Student: The target is a BRCT domain-containing protein from Bacillaceae: MKENHSIAGKNFVITGRLSKTRREVASEIIANGGNMMGAVTAKTDYLIIGQRFGNTKTSAAFRHGTYTITEDELYKMIEKEY

The starting nanobody, numbered sequentially, is: DVQLQESGGGSVQAGGSLTLSCTASGLTSGFYGMGWYRQAPGKERELIATITSGGLPLYKDSVQGRFIITRDNTGDNTKSTVTLQMNRLKPEDTAVYYCNTQNIVTMEQTWGQGTRVTVSS

The two are predicted to dock like this:
């Protein structure tokens, strides 16, 4: 099976409410070789933003330069890798 | 290669408004985030606003409510223009403003040359 270069080895944090459950989204990330984190750190690659997101994770993302994506963008990243 | 063209800087009195523009060209089929950083004299460069490829804006607390970032992509996604509308400007906003793009898959970044903004009291 081919690895998903967009996801594999990358560290993700979720904030806010997504259209799918956090467990469903996390499972897809893990299935493509990604890792889930509970807080944004210098090692976090992406912050996934849903509705009604909190300031704590977005403030940390600004401090660390963490790239912010939407749920829609995440699924486009997953699709492009096959 | 990605190329950035910045415009819109200048001088303005406190309370005034300015609009910065940045056009990225040479974008490939990947997704690109775009944003604005600024660097005041003697300070570190700081991220102040970002906008996702789908148009979701995010702001640093110090500019929230005063600055508006927007993005317009060409239909074939080879060019993208990002605009930063800066309202109710304060002397503390004086800095060189840098446009930035980042390929969200490869993490490669491209930086603009910088656009000076001066806010007089």
């Amino acid at each position: 099976m081919k690895e998903n270069h967009s996801i594999a080895g990358k560290n993700f944090v979720i904030t806010g409410r997504l259209s799918k459950t956090r467990r469903e989204v996390a499972s897809e990330i893990i299935a493509n070789g990604g890792n889930m984190m509970g807080a944004v750190t210098a090692k976090t690659d992406y912050l996934i933003i849903g509705q009604r997101f909190g300031n704590t994770k977005t403030s940390a993302a600004f401090r660390h330069g963490t790239y912010t994506i939407t749920e829609d963008e995440l699924y486009k990243m997953i699709e492009k890798e096959y | 290669d990605v190329q950035l063209q910045e415009s819109g800087g200048g001088s303005v009195q406190a309370g005034g408004s300015l609009t910065l523009s940045c056009t990225a060209s040479g974008l490939t089929s990947g997704f690109y985030g775009m944003g604005w950083y600024r660097q005041a004299p003697g300070k570190e460069r700081e991220l102040i606003a970002t906008i996702t490829s789908g148009g979701l804006p995010l702001y640093k607390d110090s500019v929230q409510g005063r600055f508006i970032i927007t993005r317009d992509n060409t239909g074939d996604n080879t060019k993208s223009t990002v605009t930063l509308q800066m309202n109710r400007l304060k002397p503390e906003d004086t800095a060189v403003y840098y446009c930035n793009t980042q390929n969200i898959v490869t993490m490669e970044q491209t930086w603009g040359q910088g656009t000076r903004v001066t806010v007089s009291s």

Tutor: All structures and binding outcomes here are computer predictions, not measurements.

Student: In CDR3, Ile104 touches the target's Tyr46, Tyr67 and Met77, and Val105 its Ser6 and Lys10. What about Ile104→Val with Val105→Leu?

Tutor: Expected binding is about the same, so the starting design remains the template. Val104 keeps those contacts, while Leu105 turns to the target's Met77 and Tyr82, perhaps an even trade.

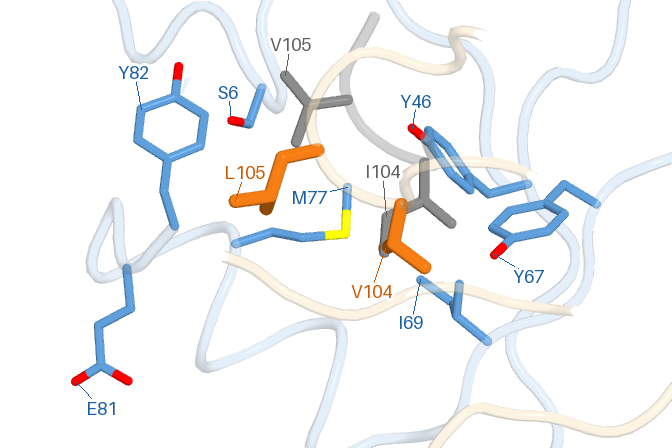
Ile104→Val and Val105→Leu near the target's Tyr46, Met77 and Tyr82, with old side chains gray, new ones orange and target residues blue. The close-ups each come from a single predicted structure, whose polar contacts are dashed; the text counts only contacts that most of the models share.

Student: Gly54 in CDR2 makes a backbone hydrogen bond to the target's Glu73. What does Gly54→Glu do?

Tutor: This variant is expected to be a much stronger binder and becomes the template. Glu54 hydrogen-bonds to the target's Thr70, rests against Asp72 and Glu73, and forms a salt bridge with Lys76. These contacts apparently outweigh repulsion from the neighboring acids.

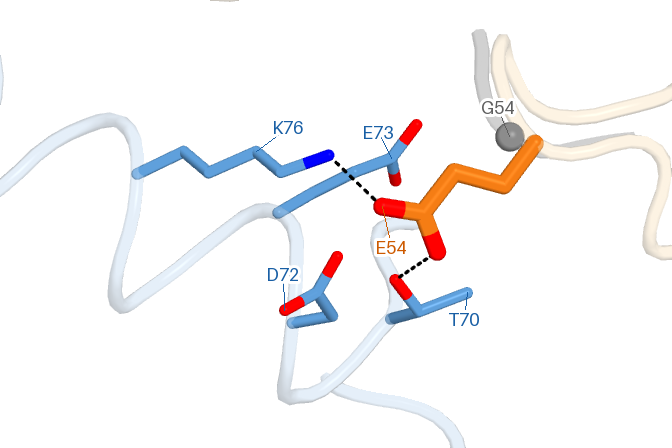
Gly54→Glu with the target's Thr70, Asp72, Glu73 and Lys76.

Student: Leu58 sits against the target's Ile49, Phe53, Phe62 and Thr68, and Gln109 against its Tyr67. How about Leu58→Phe with Gln109→Tyr?

Tutor: A much weaker binder is expected. The variant cannot be placed reliably on the target, so its contacts are unknown. Either larger side chain could be responsible.

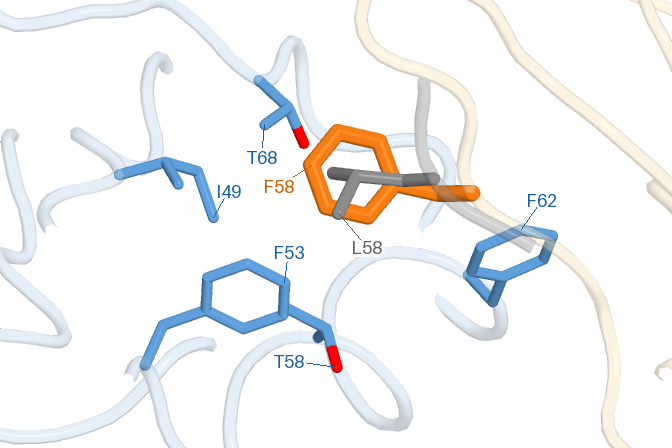
Leu58→Phe with the target's Ile49, Phe53, Phe62 and Thr68.

Student: Gln102 lies on the target's Tyr67, and Val105 now only grazes its Ser6 and Tyr46. What of Gln102→Arg with Val105→Leu?

Tutor: That is expected to be a stronger binder, and both replacements enter the template. Arg102 stays on the target's Tyr67 and hydrogen-bonds to the backbone of Gly65 and Thr66, while Leu105 meets Met77. Arginine's reach and hydrogen-bond donors plausibly suit that backbone, though the credit cannot be divided.

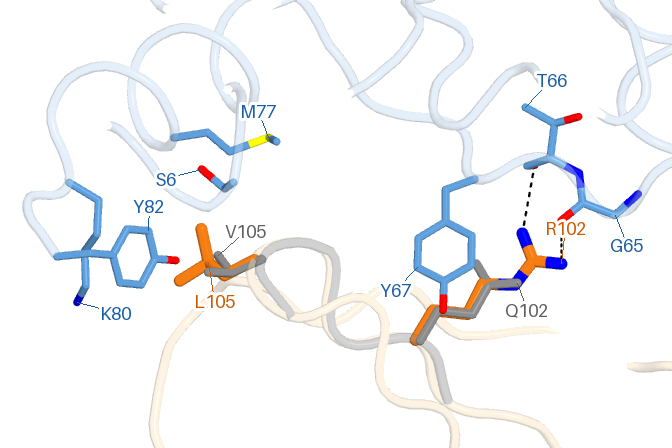
Gln102→Arg and Val105→Leu with the target's Gly65, Thr66, Tyr67 and Met77.

Student: With Leu58 in its largely hydrophobic patch and Leu105 on the target's Met77, what do Leu58→Phe and Leu105→Ile give?

Tutor: The prediction is a much weaker binder. Phe58 keeps the same partners and Ile105 adds the target's Tyr82, but the binder's Leu56 loses the target's Ile49. The ring may crowd the patch, although neither replacement is tested alone.

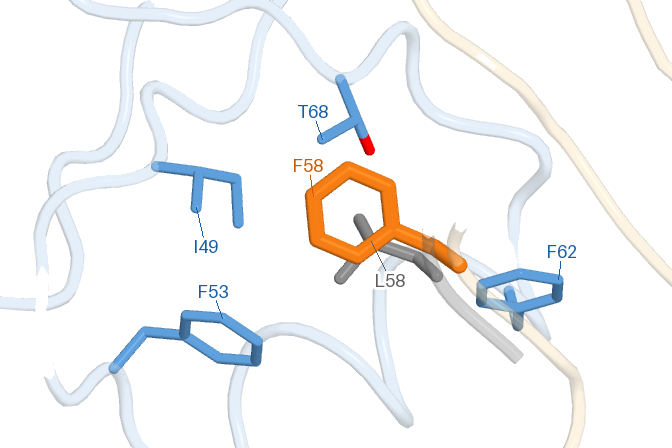
Leu58→Phe with the target's Ile49, Phe53, Phe62 and Thr68.

Student: Asn103 hardly reaches the target's Tyr67. What happens with Asn103→Leu?

Tutor: It is expected to be a much weaker binder. Leu103 is just as peripheral, and the binder's Ile104 loses the target's Glu73. The contacts explain little; asparagine may help shape CDR3.

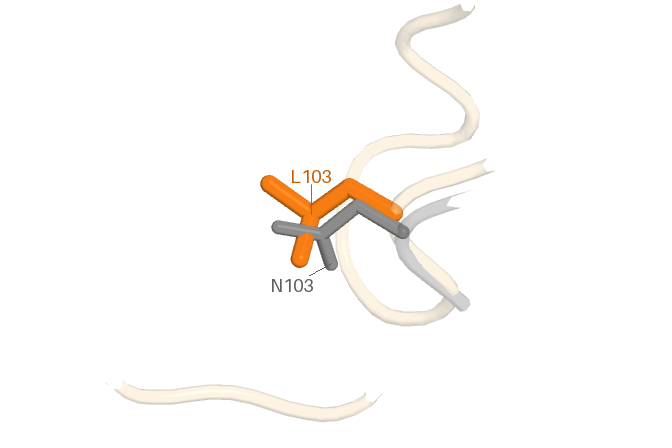
Asn103→Leu, with no target residue near enough to draw.

Student: Tyr59 grazes the target's Phe62. Ile104 contacts its Ile69, Glu73 and Met77 and makes a backbone hydrogen bond to Tyr46. How do Tyr59→Ser and Ile104→Asn fare?

Tutor: Together they are expected to make a weaker binder. The binder's Ser59 stays marginal. Asn104 keeps the target's Tyr46 and hydrogen-bonds to Glu73, but leaves Ile69 and Met77. A polar amide may suit those oily side chains poorly.

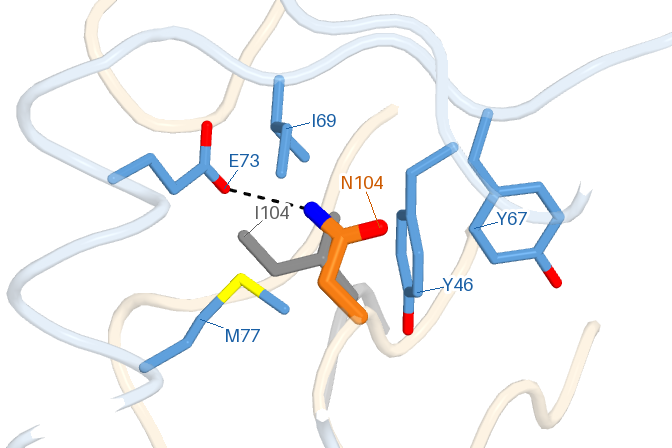
Ile104→Asn with the target's Tyr46, Ile69, Glu73 and Met77.

Student: Leu58 occupies its patch, and Arg102 touches the target's Gly65, Thr66 and Tyr67. What about Leu58→Glu with Arg102→Gly?

Tutor: We expect a weaker binder. The nanobody shifts, taking Glu58 to the target's Gly50, Gln51 and Thr70, while Gly102 has only a backbone hydrogen bond to Tyr67. Putting charge in a hydrophobic patch and removing arginine's reach could both contribute.

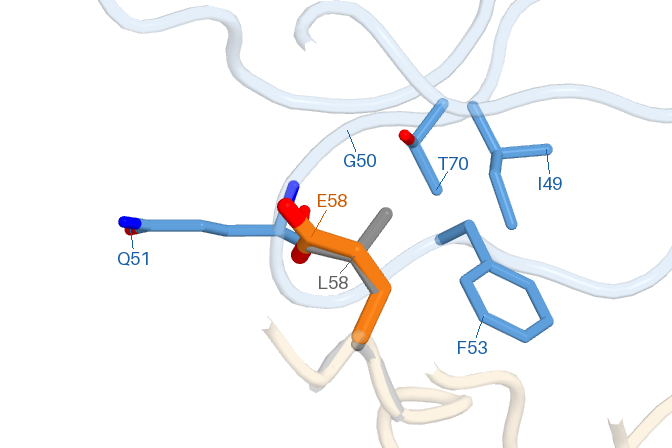
Leu58→Glu near the target's Ile49, Gly50, Gln51 and Thr70, with the old binder overlaid on the new pose.

Student: Gly33 in CDR1 has no lasting contact here. Met107 touches the target's Lys10, Asp45, Tyr46 and Tyr67. What do Gly33→Ile and Met107→Arg do?

Tutor: The variant is expected to be a stronger binder and takes over as template. Ile33 settles against the target's Tyr67 and Thr68. Arg107 keeps methionine's partners and adds a salt bridge to the target's Asp45 and a hydrogen bond to its backbone. Both the extra packing and the charge pairing may help.

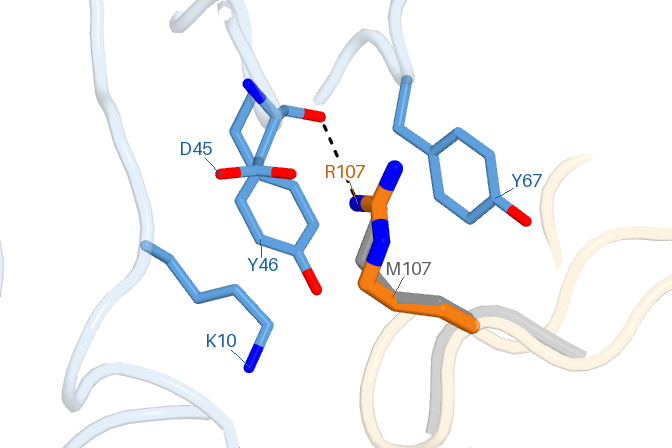
Met107→Arg with the target's Lys10, Asp45, Tyr46 and Tyr67.

Student: Tyr59 still only brushes the target's Phe62. And Tyr59→Asn?

Tutor: Expected binding hardly changes, and the template stays. Asn59 is equally marginal, suggesting that the ring contributes little.

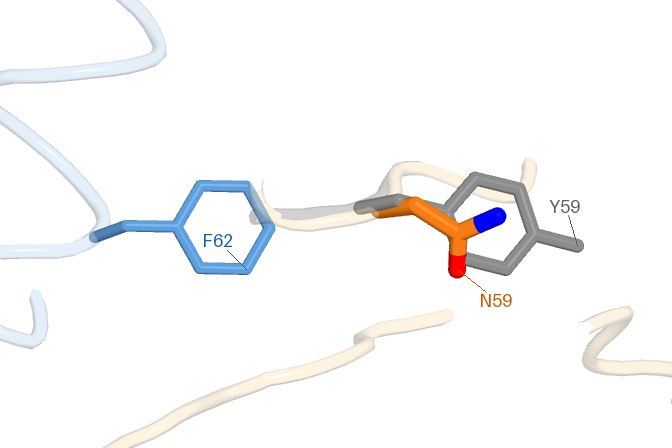
Tyr59→Asn beside the target's Phe62.

Student: Ser53 hydrogen-bonds to the target's Glu73 through both backbone and side chain, and Leu105 touches its Met77. What about Ser53→Asp with Leu105→Ile?

Tutor: Here a much weaker binder is expected. Neither new residue holds a lasting contact. Aspartate would plausibly be repelled by the target's Glu73, but Ile105 may share the blame.

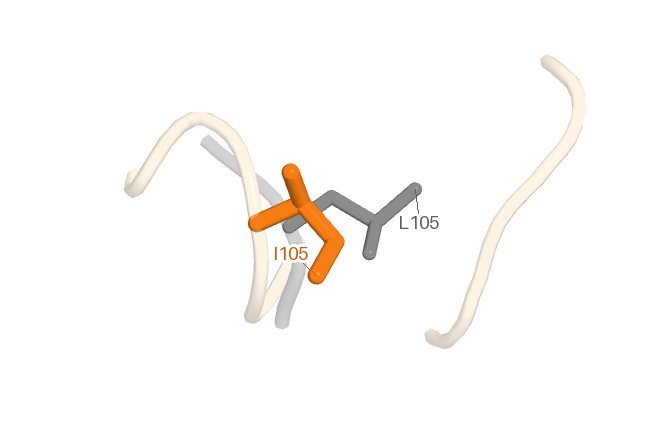
Leu105→Ile, with the old binder overlaid on the new pose and no target residue near enough to draw.

Student: Ile104 contacts the target's Tyr46, Ile69 and Met77, and Thr106 its Tyr82. How do Ile104→Trp and Thr106→Tyr compare?

Tutor: They are expected to give a much weaker binder. Trp104 keeps its partners and adds the target's Glu73, but Tyr106 finds no stable contact, and the binder's Arg107 loses its backbone hydrogen bond to the target's Tyr67. The bulky rings may distort the loop.

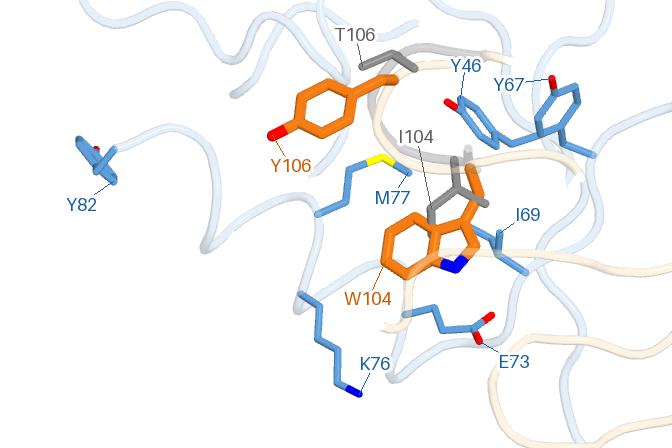
Ile104→Trp and Thr106→Tyr with the target's Tyr46, Ile69, Met77 and Tyr82.

Student: Thr52 rests on the target's Thr70, and Arg107 pairs with its Asp45. What of Thr52→Ser with Arg107→Leu?

Tutor: That variant is expected to be a weaker binder. Ser52 scarcely reaches the target's Thr70. Leu107 keeps the target's Lys10, Tyr46 and Tyr67 but loses Asp45, having no charge to offer. Either loss could matter.

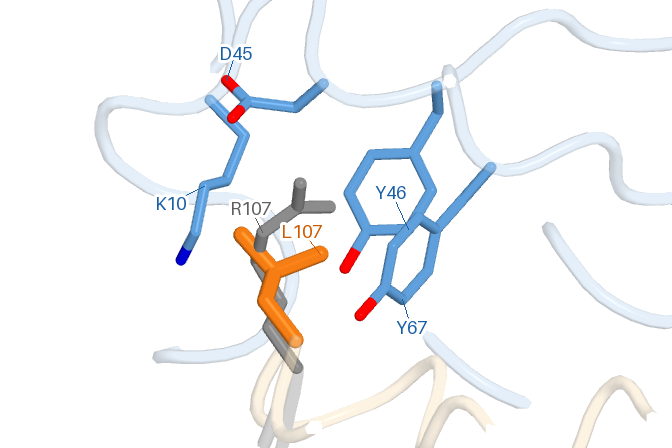
Arg107→Leu with the target's Lys10, Asp45, Tyr46 and Tyr67.

Student: Arg107 also lies against the target's Lys10, Tyr46 and Tyr67. What does Arg107→Lys do?

Tutor: The expectation is a much weaker binder. Lys107 retains the salt bridge and the target's Tyr67, but loses packing against Lys10, Asp45 and Tyr46 and the hydrogen bond to Asp45's backbone. Charge alone seems insufficient; arginine's broad, flat end probably supplies useful packing too.

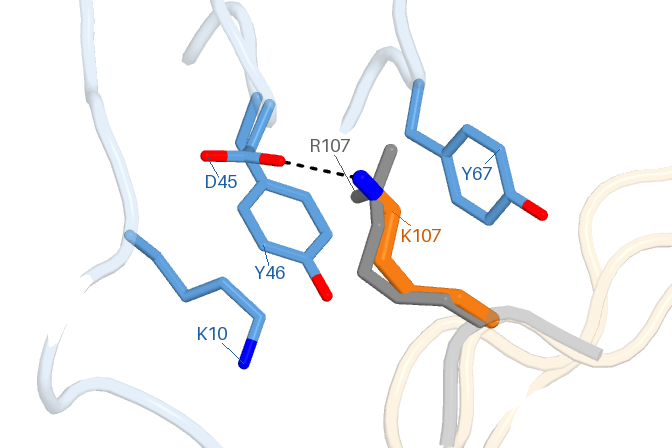
Arg107→Lys with the target's Lys10, Asp45, Tyr46 and Tyr67.

Student: Glu54 spans the target's Thr70, Asp72, Glu73 and Lys76. How about Glu54→Asp?

Tutor: It is expected to be a much weaker binder. Asp54 still pairs with the target's Lys76 and remains near the like-charged Asp72, but loses Thr70 and Glu73 as the nanobody shifts. One carbon shorter, it probably cannot serve all those partners at once.

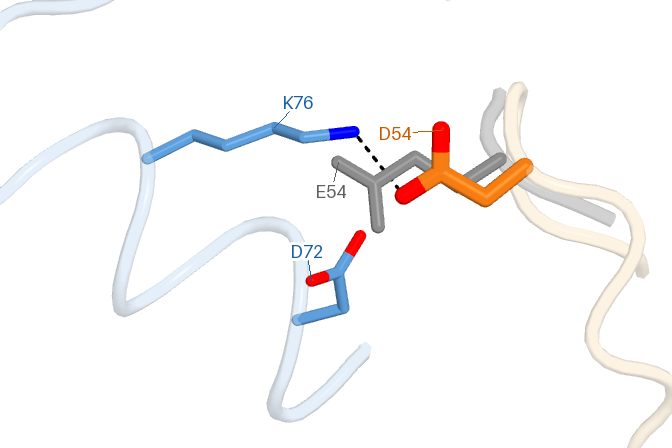
Glu54→Asp with the target's Asp72 and Lys76, the old binder overlaid on the new pose.

Student: Tyr59 skims the target's Phe62, and Leu105 touches its Met77. What about Tyr59→Phe with Leu105→Ala?

Tutor: The variant is expected to bind about equally well, leaving the template unchanged. Phe59 remains marginal, and Ala105 touches the target's Tyr82 instead. Leucine's bulk appears dispensable here.

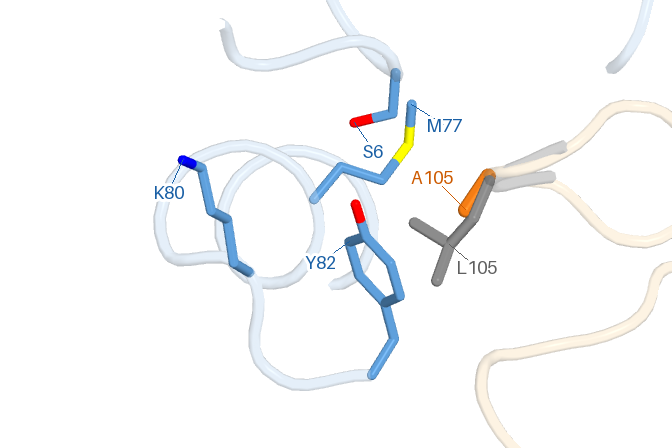
Leu105→Ala with the target's Met77, Lys80 and Tyr82.

Student: Which design is best overall?

Tutor: The template carrying Gly33→Ile, Gly54→Glu, Gln102→Arg, Val105→Leu and Met107→Arg. It is expected to be a much stronger binder than the starting design, and its interface is predicted with confidence: DVQLQESGGGSVQAGGSLTLSCTASGLTSGFYIMGWYRQAPGKERELIATITSEGLPLYKDSVQGRFIITRDNTGDNTKSTVTLQMNRLKPEDTAVYYCNTRNILTREQTWGQGTRVTVSS

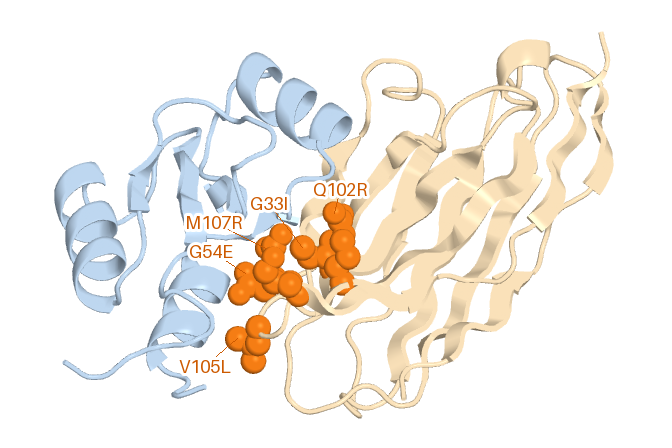
The final complex, with the target pale blue, the binder pale orange and side chains differing from the start as orange spheres.

Student: What does this target want from a binder?

Tutor: The predictions most clearly favor glutamate at binder position 54, reaching the target's Thr70 and Lys76, and arginine at 107, pairing with its Asp45 and lying against Tyr46 and Tyr67. Keeping the charge with Asp54 or Lys107 is not enough. They also favor retaining Asn103, despite its slight contact.

From paired replacements, they more tentatively favor Leu58 against the target's Ile49, Phe53 and Phe62, a medium aliphatic residue at 104 against its Ile69 and Met77, Ile33 and Arg102 beside its Tyr67, and Ser53 hydrogen-bonding to its Glu73. Position 59 looks tolerant, and 105 partly so, though both Ile105 variants fare poorly. The predictions argue for avoiding a ring or an acid at 58, an acid at 53, a polar residue at 104, and bulky aromatics at 104 and 106 together.